Researcher: Which surface does this nanobody cover? Its target is a KaiB domain-containing protein from the Patescibacteria group, possibly just one domain of it.

Target: METPAILTQVILFISKNSIYTEITLREFKTVILELEKSQPFKAEIIDINERPDLAEKYKIEATPTLIIGNKRFIGEPKAEDILRIVQSDTLSLPT

Starting binder: QVQLVESGGGLVQAGGSLRLSCAASGAIDSSFFMTWFRQAPGKEREFVAAVSGKGLFTTYLPSVKGRFTISRDNAKNTVYLQMSSLKPEDTAVYYCGGDDKSVFSPKGDYKYWGQGTQVTVSS

This is the structural model for those sequences.
């Protein structure tokens, strides 16, 4: 087995009933498009109404919430902020 | 302008498999996320799966995750939905849709839609 891959793992928690979900998914598209060009990643989108067990496991108190590794972003994340953190994490872990 | 044509539907027994295809007649570039929806009689249209422009990101309706696989072949301008372990509740008309605005639209407000292909799963 090789060294564990440095795989960017991104989980986006949404609620399909929220007025913020459509804007959040547009920002997330930008993140996905850039990750596809640049690095290995795994991403999931989870609706807390469909998976309340996962919302409880991750202690999701508001949507949208974005989890990147051990970091958590609550509210509407901006793609540029997300990408800055994801693309720089092999050199340092910005917050 | 993009036109989408679904194919591959049919009648299959529970536990069976089908592969749906969605052929695009215009260029779909790497900015287009492609989506499968389904609509059963008397129900609202339901998101099934979406795939990113290069095919590296996918997302699924929880009830089909692990049974269905979405993929795309950009050389053929075609998106696929491989369906396995089919259940009677998967019976629906399946539509593909595409949009360059978002990962997917929960409301199904897509710029381009196909005409649909019927999938019927018998018990």

Modeller: It covers a helix and the strand beside it. The target's L25, F28, I32, A43 and I45 form a hydrophobic patch, bordered by the charged K29, E36 and E44. The binder's CDR1 meets the helix, while CDR2 and CDR3 reach both helix and strand. The structures are computed, and every verdict on binding is predicted from a modelled interface, not measured.

Researcher: The first round is S52->A/L56->F/P106->I. Is its predicted effect on affinity positive, negative or null?

Modeller: Strongly negative. In the starting binder, S52 hydrogen-bonds to target E36, L56 rests against target E36 and F41, and P106 lies on target L25. The variant cannot be placed confidently. Alanine lacks serine's bonding hydroxyl, but any of the mutations could be responsible.

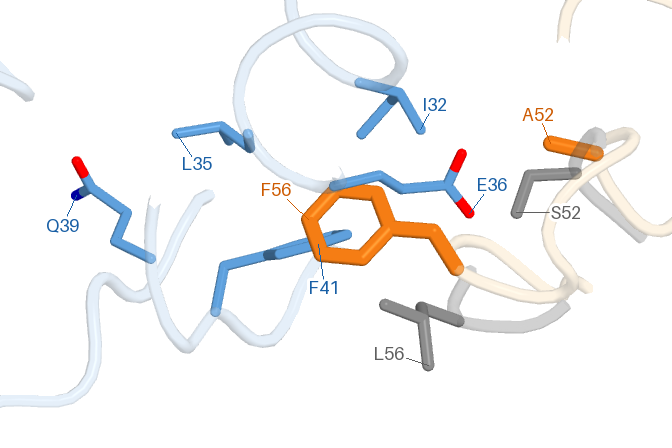
S52->A and L56->F overlaid on the earlier pose, with old side chains gray, new ones orange and target I32, L35, E36, Q39 and F41 blue. Each close-up shows one of several predicted models, with close polar atoms joined by dashes; the text counts only contacts that most of the models share.

Researcher: Might S30->D, in CDR1, be expected to bind more poorly than the start?

Modeller: No, it should bind better, and it becomes the running best. Serine and aspartate both only graze target L33, so the contacts don't explain the gain.

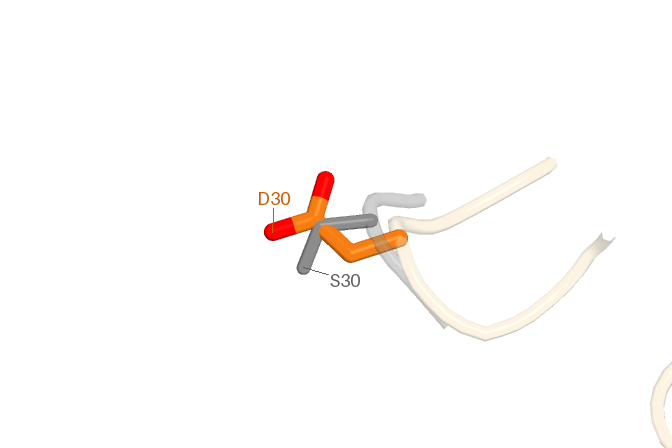
S30->D, with no target residue near enough to be drawn.

Researcher: Is K101->L, in CDR3, bad news for predicted binding?

Modeller: Yes, very bad news. The lysine only brushes target R26 and K29, yet leucine leaves no reliable pose. Such light contact doesn't account for so large a loss.

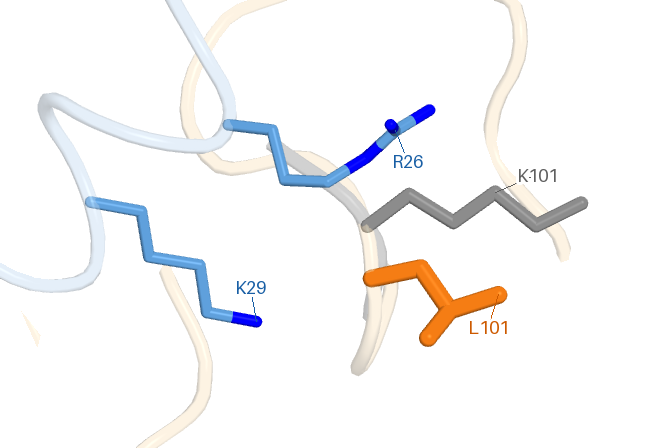
K101->L beside target R26 and K29.

Researcher: Is modelled binding worse or better with L56->G, in CDR2?

Modeller: Far worse. The leucine leans on target E36 and hydrogen-bonds to it through the backbone. Glycine could keep that bond in principle, but no dependable pose emerges. Lost packing or added flexibility may unsettle the loop in its present form.

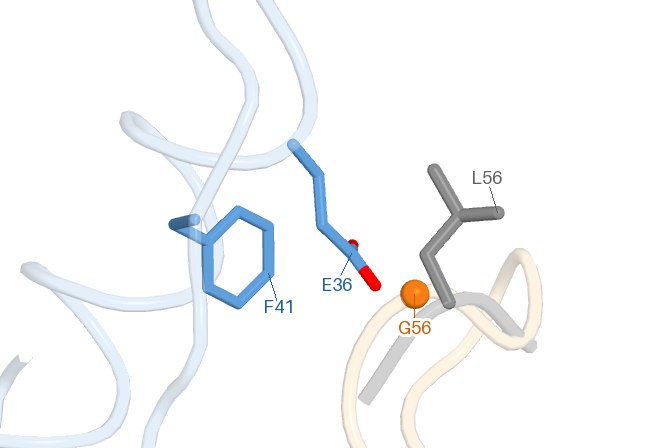
L56->G overlaid on the earlier pose, near target E36 and F41.

Researcher: Is P106->Y, in CDR3, a predicted improvement or a regression over the running best?

Modeller: A regression. Proline contacts target K16 and L25, whereas tyrosine contacts I14 and L25. Binder S102 gains a backbone hydrogen bond to target K29, and binder S105 bonds to target E22. However, binder S31 and D100 lose their backbone bonds to target K29, and binder V103 leaves target F28. Accommodating the ring here seems to cost more than it returns.

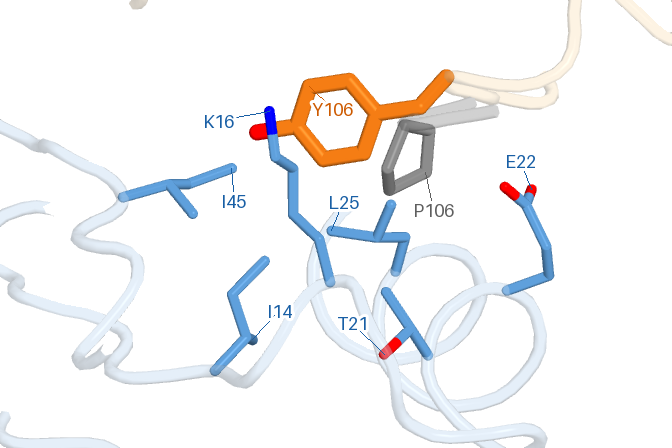
P106->Y among target I14, K16, E22, L25 and I45.

Researcher: Is the computed effect of S31->W on affinity positive, negative or null?

Modeller: Negative, by a wide margin. This CDR1 serine makes a backbone hydrogen bond to target K29, and the variant has no trustworthy placement. Tryptophan may be too bulky to let the backbone approach that lysine.

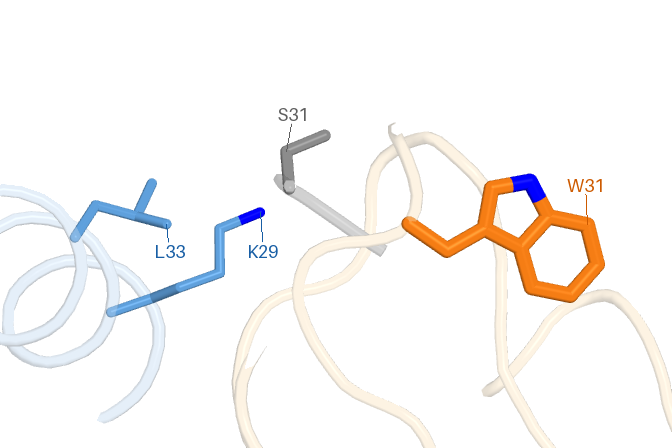
S31->W overlaid on the earlier pose, beside target K29 and L33.

Researcher: Might G55->N/L56->F/D100->H be expected to bind more poorly?

Modeller: Yes, much poorer binding is expected. Binder G55 skims target E36, while binder L56 and D100 make backbone hydrogen bonds to target E36 and K29, respectively. With CDR2 and CDR3 changed together and no reliable pose, the cause can't be isolated.

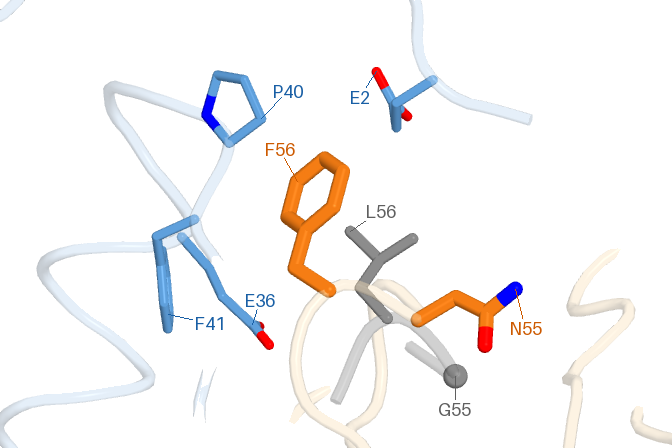
G55->N and L56->F with target E2, E36, P40 and F41.

Researcher: Is L56->S bad news for modelled binding?

Modeller: Yes, very bad. The leucine's contact with target E36 gives way to an uncertain pose. Serine is small and polar, and since glycine also fares badly, this version of CDR2 may depend on leucine's bulk.

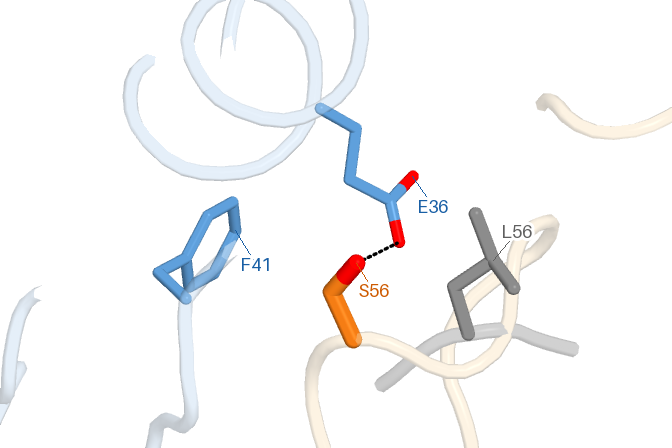
L56->S near target E36 and F41.

Researcher: Is predicted binding worse or better with F104->P, in CDR3?

Modeller: Much worse. The phenylalanine covers target L25 and I45 in the hydrophobic patch, and the variant finds no convincing fit. Proline removes the aromatic ring and constrains the backbone, either of which could disturb the loop.

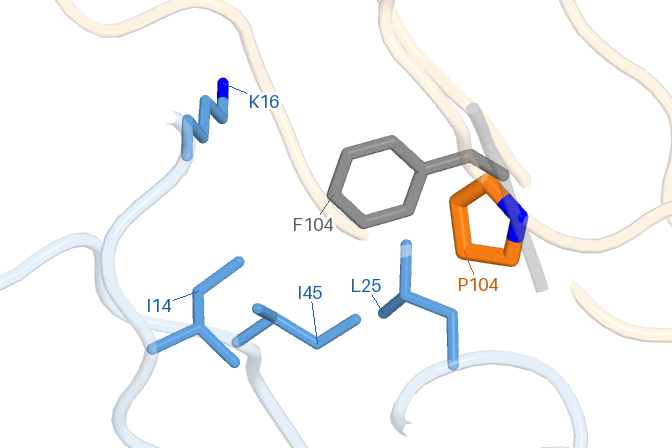
F104->P among target I14, K16, L25 and I45.

Researcher: Is L56->G/F57->L/P106->Y a predicted improvement or a regression over the running best?

Modeller: An improvement, and all three mutations carry forward alongside S30->D. Binder G56 keeps the backbone hydrogen bond to target E36 and adds a backbone-to-backbone bond with target A43, on the strand. Binder L57 retains phenylalanine's contacts with target I32, A43 and I45, trading F41 for F28 and E44. Binder Y106 lies against target I14 and K16, where proline meets K16 and L25. Elsewhere, binder K54 and G55 gain backbone bonds to target E36, and binder S31 settles against target L33.

Researcher: Why, when two of those mutations lose on their own?

Modeller: Perhaps the smaller leucine and flexible glycine together let CDR2 draw close enough to pair with the target's strand. F57->L never appears alone, though, so the credit belongs to the combination.

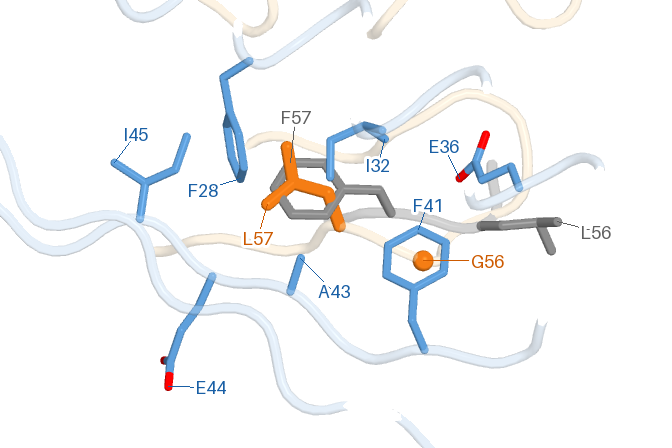
L56->G and F57->L with target F28, I32, E36, F41, A43, E44 and I45.

Researcher: Is the predicted effect of F104->V on affinity positive, negative or null?

Modeller: Positive, so it joins the running best. The phenylalanine by now rests on target I45, and valine sits against target L25 instead. Neighbouring binder V103 gains a backbone-to-backbone hydrogen bond with that same leucine. Valine is hydrophobic and compact without proline's backbone constraint, which may let CDR3 approach the helix more closely.

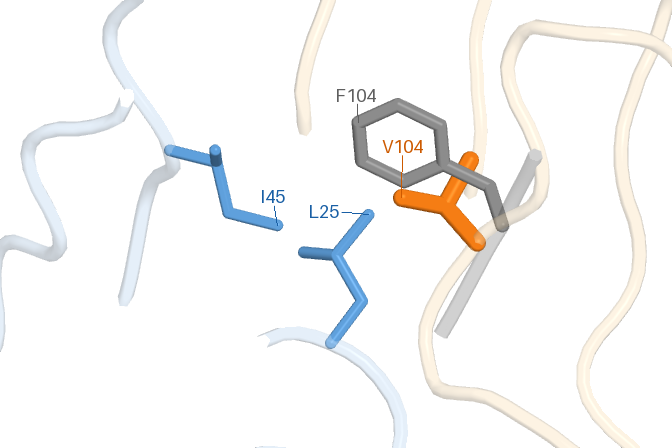
F104->V beside target L25 and I45.

Researcher: Might F33->Y/T58->K/S102->A be expected to bind more poorly?

Modeller: Yes, it should bind far more poorly. Binder F33 nestles against target K29, I32 and L33, binder T58 pairs its backbone with that of target A43, and binder S102 touches target R26. The variant's pose is unresolved. A tyrosine hydroxyl might sit badly among those aliphatic side chains, but the other mutations could matter as much.

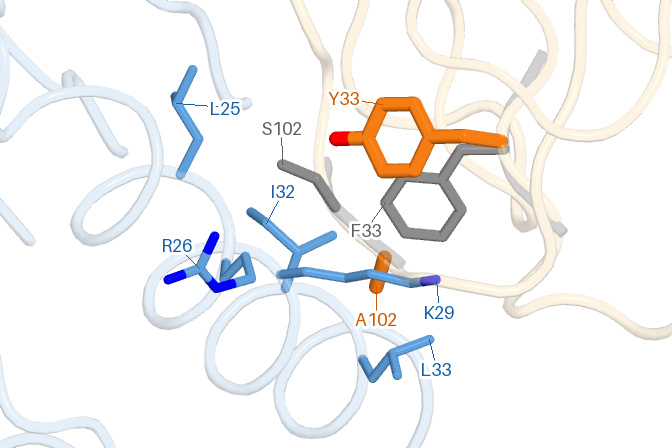
F33->Y and S102->A overlaid on the earlier pose, with target L25, R26, K29, I32 and L33.

Researcher: Is S52->T/G56->F/K101->R bad news for computed binding?

Modeller: Yes, very bad news. Binder S52 and G56 both hydrogen-bond to target E36, the glycine also pairs with target A43, and binder K101 skirts target R26 and K29. No credible pose remains. Threonine's methyl or phenylalanine's ring could crowd CDR2, and the arginine can't be cleared just because it keeps the charge.

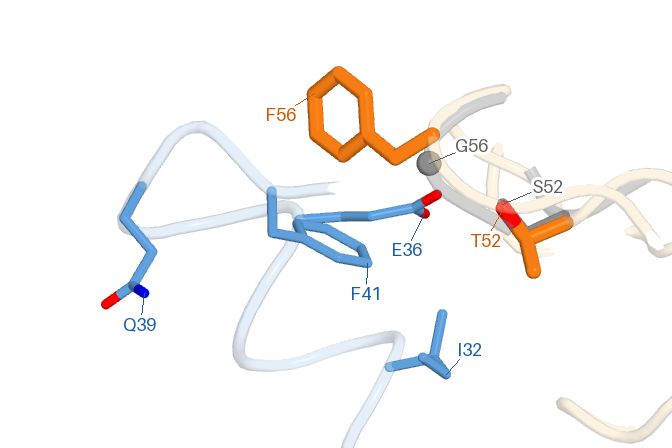
S52->T and G56->F overlaid on the earlier pose, with target I32, E36, Q39 and F41.

Researcher: Is binding expected to be worse or better with K101->D?

Modeller: Far worse. The lysine lies at the fringe of target R26 and K29, where a negative charge looks complementary, yet the aspartate variant can't be positioned reliably. Simple charge pairing doesn't explain this position.

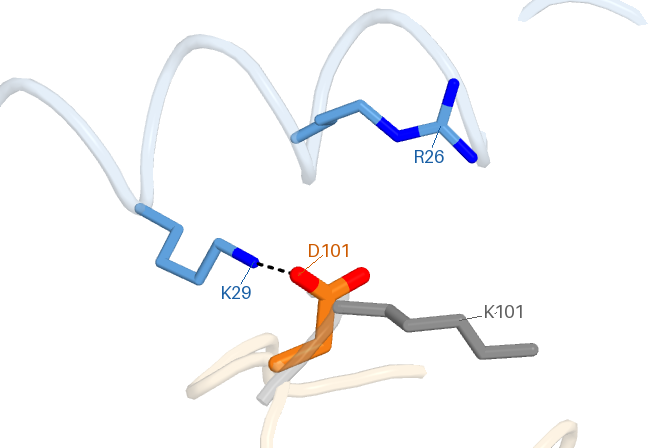
K101->D beside target R26 and K29.

Researcher: Is K107->T, in CDR3, a predicted improvement or a regression?

Modeller: A large regression. The lysine makes only glancing contact with target E22, and threonine leaves the pose uncertain. Longer-range attraction to that glutamate may be lost, but the contacts alone don't establish a cause.

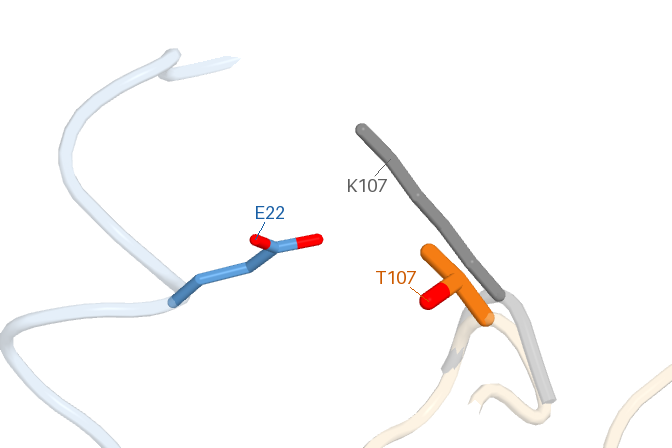
K107->T overlaid on the earlier pose, near target E22.

Researcher: Is the modelled effect of K101->Y on affinity positive, negative or null?

Modeller: Strongly negative. Replacing a lysine that scarcely reaches target R26 and K29 again yields no dependable pose. Aliphatic, acidic and aromatic replacements all fare badly, so the lysine may support the shape of CDR3 itself.

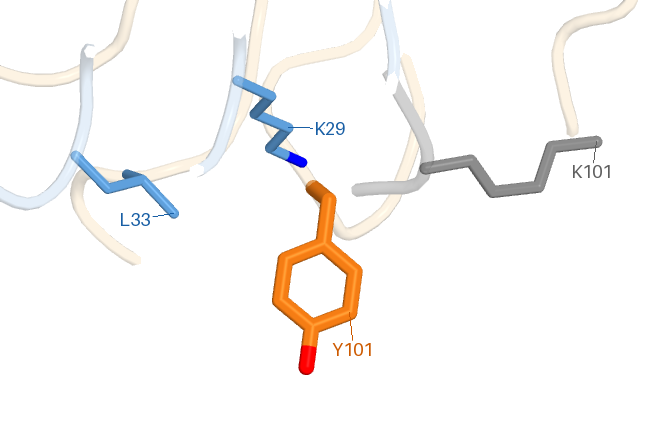
K101->Y overlaid on the earlier pose, with target K29 and L33.

Researcher: Which design comes out best overall?

Modeller: The one carrying S30->D/L56->G/F57->L/F104->V/P106->Y. It is predicted to bind far better than the start, with moderate confidence in its interface.

Final binder: QVQLVESGGGLVQAGGSLRLSCAASGAIDDSFFMTWFRQAPGKEREFVAAVSGKGGLTTYLPSVKGRFTISRDNAKNTVYLQMSSLKPEDTAVYYCGGDDKSVVSYKGDYKYWGQGTQVTVSS

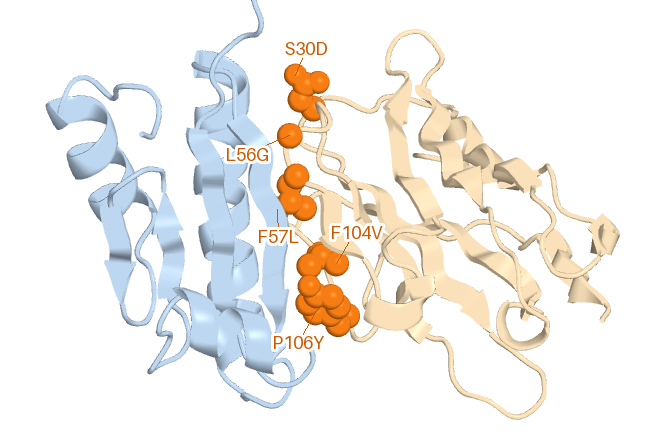
The whole final complex, with the target pale blue, the binder pale orange and side chains that differ from the start as orange spheres.

Researcher: What does this target want from a binder?

Modeller: The predictions favor close backbone contact around a covered hydrophobic patch. In CDR2, binder S52 and the backbones of K54, G55 and G56 hydrogen-bond to target E36. Along the strand, binder G56 and T58 pair with target A43, binder T59 bonds to the backbone of target I45, and the binder's framework K65 forms a salt bridge with target E44.

For the patch, they favor moderately sized aliphatic side chains at binder L57, V103 and V104, which together cover target L25, F28, I32 and I45. Aromatics flank them, with binder F33 on target I32 and L33, and binder Y106 on target I14, K16 and L25. The binder's G56 and Y106 are favored in combination with L57, but neither is alone. The predictions also favor aspartate at binder position 30, and keeping binder S31 and D100, whose backbones hold target K29.

They disfavor tryptophan at binder position 31, proline at 104, and the replacements tried for binder K101 and K107, however slight those lysines' contacts look. Every combination with phenylalanine at binder position 56 also fares badly, although its own share of the blame is unknown.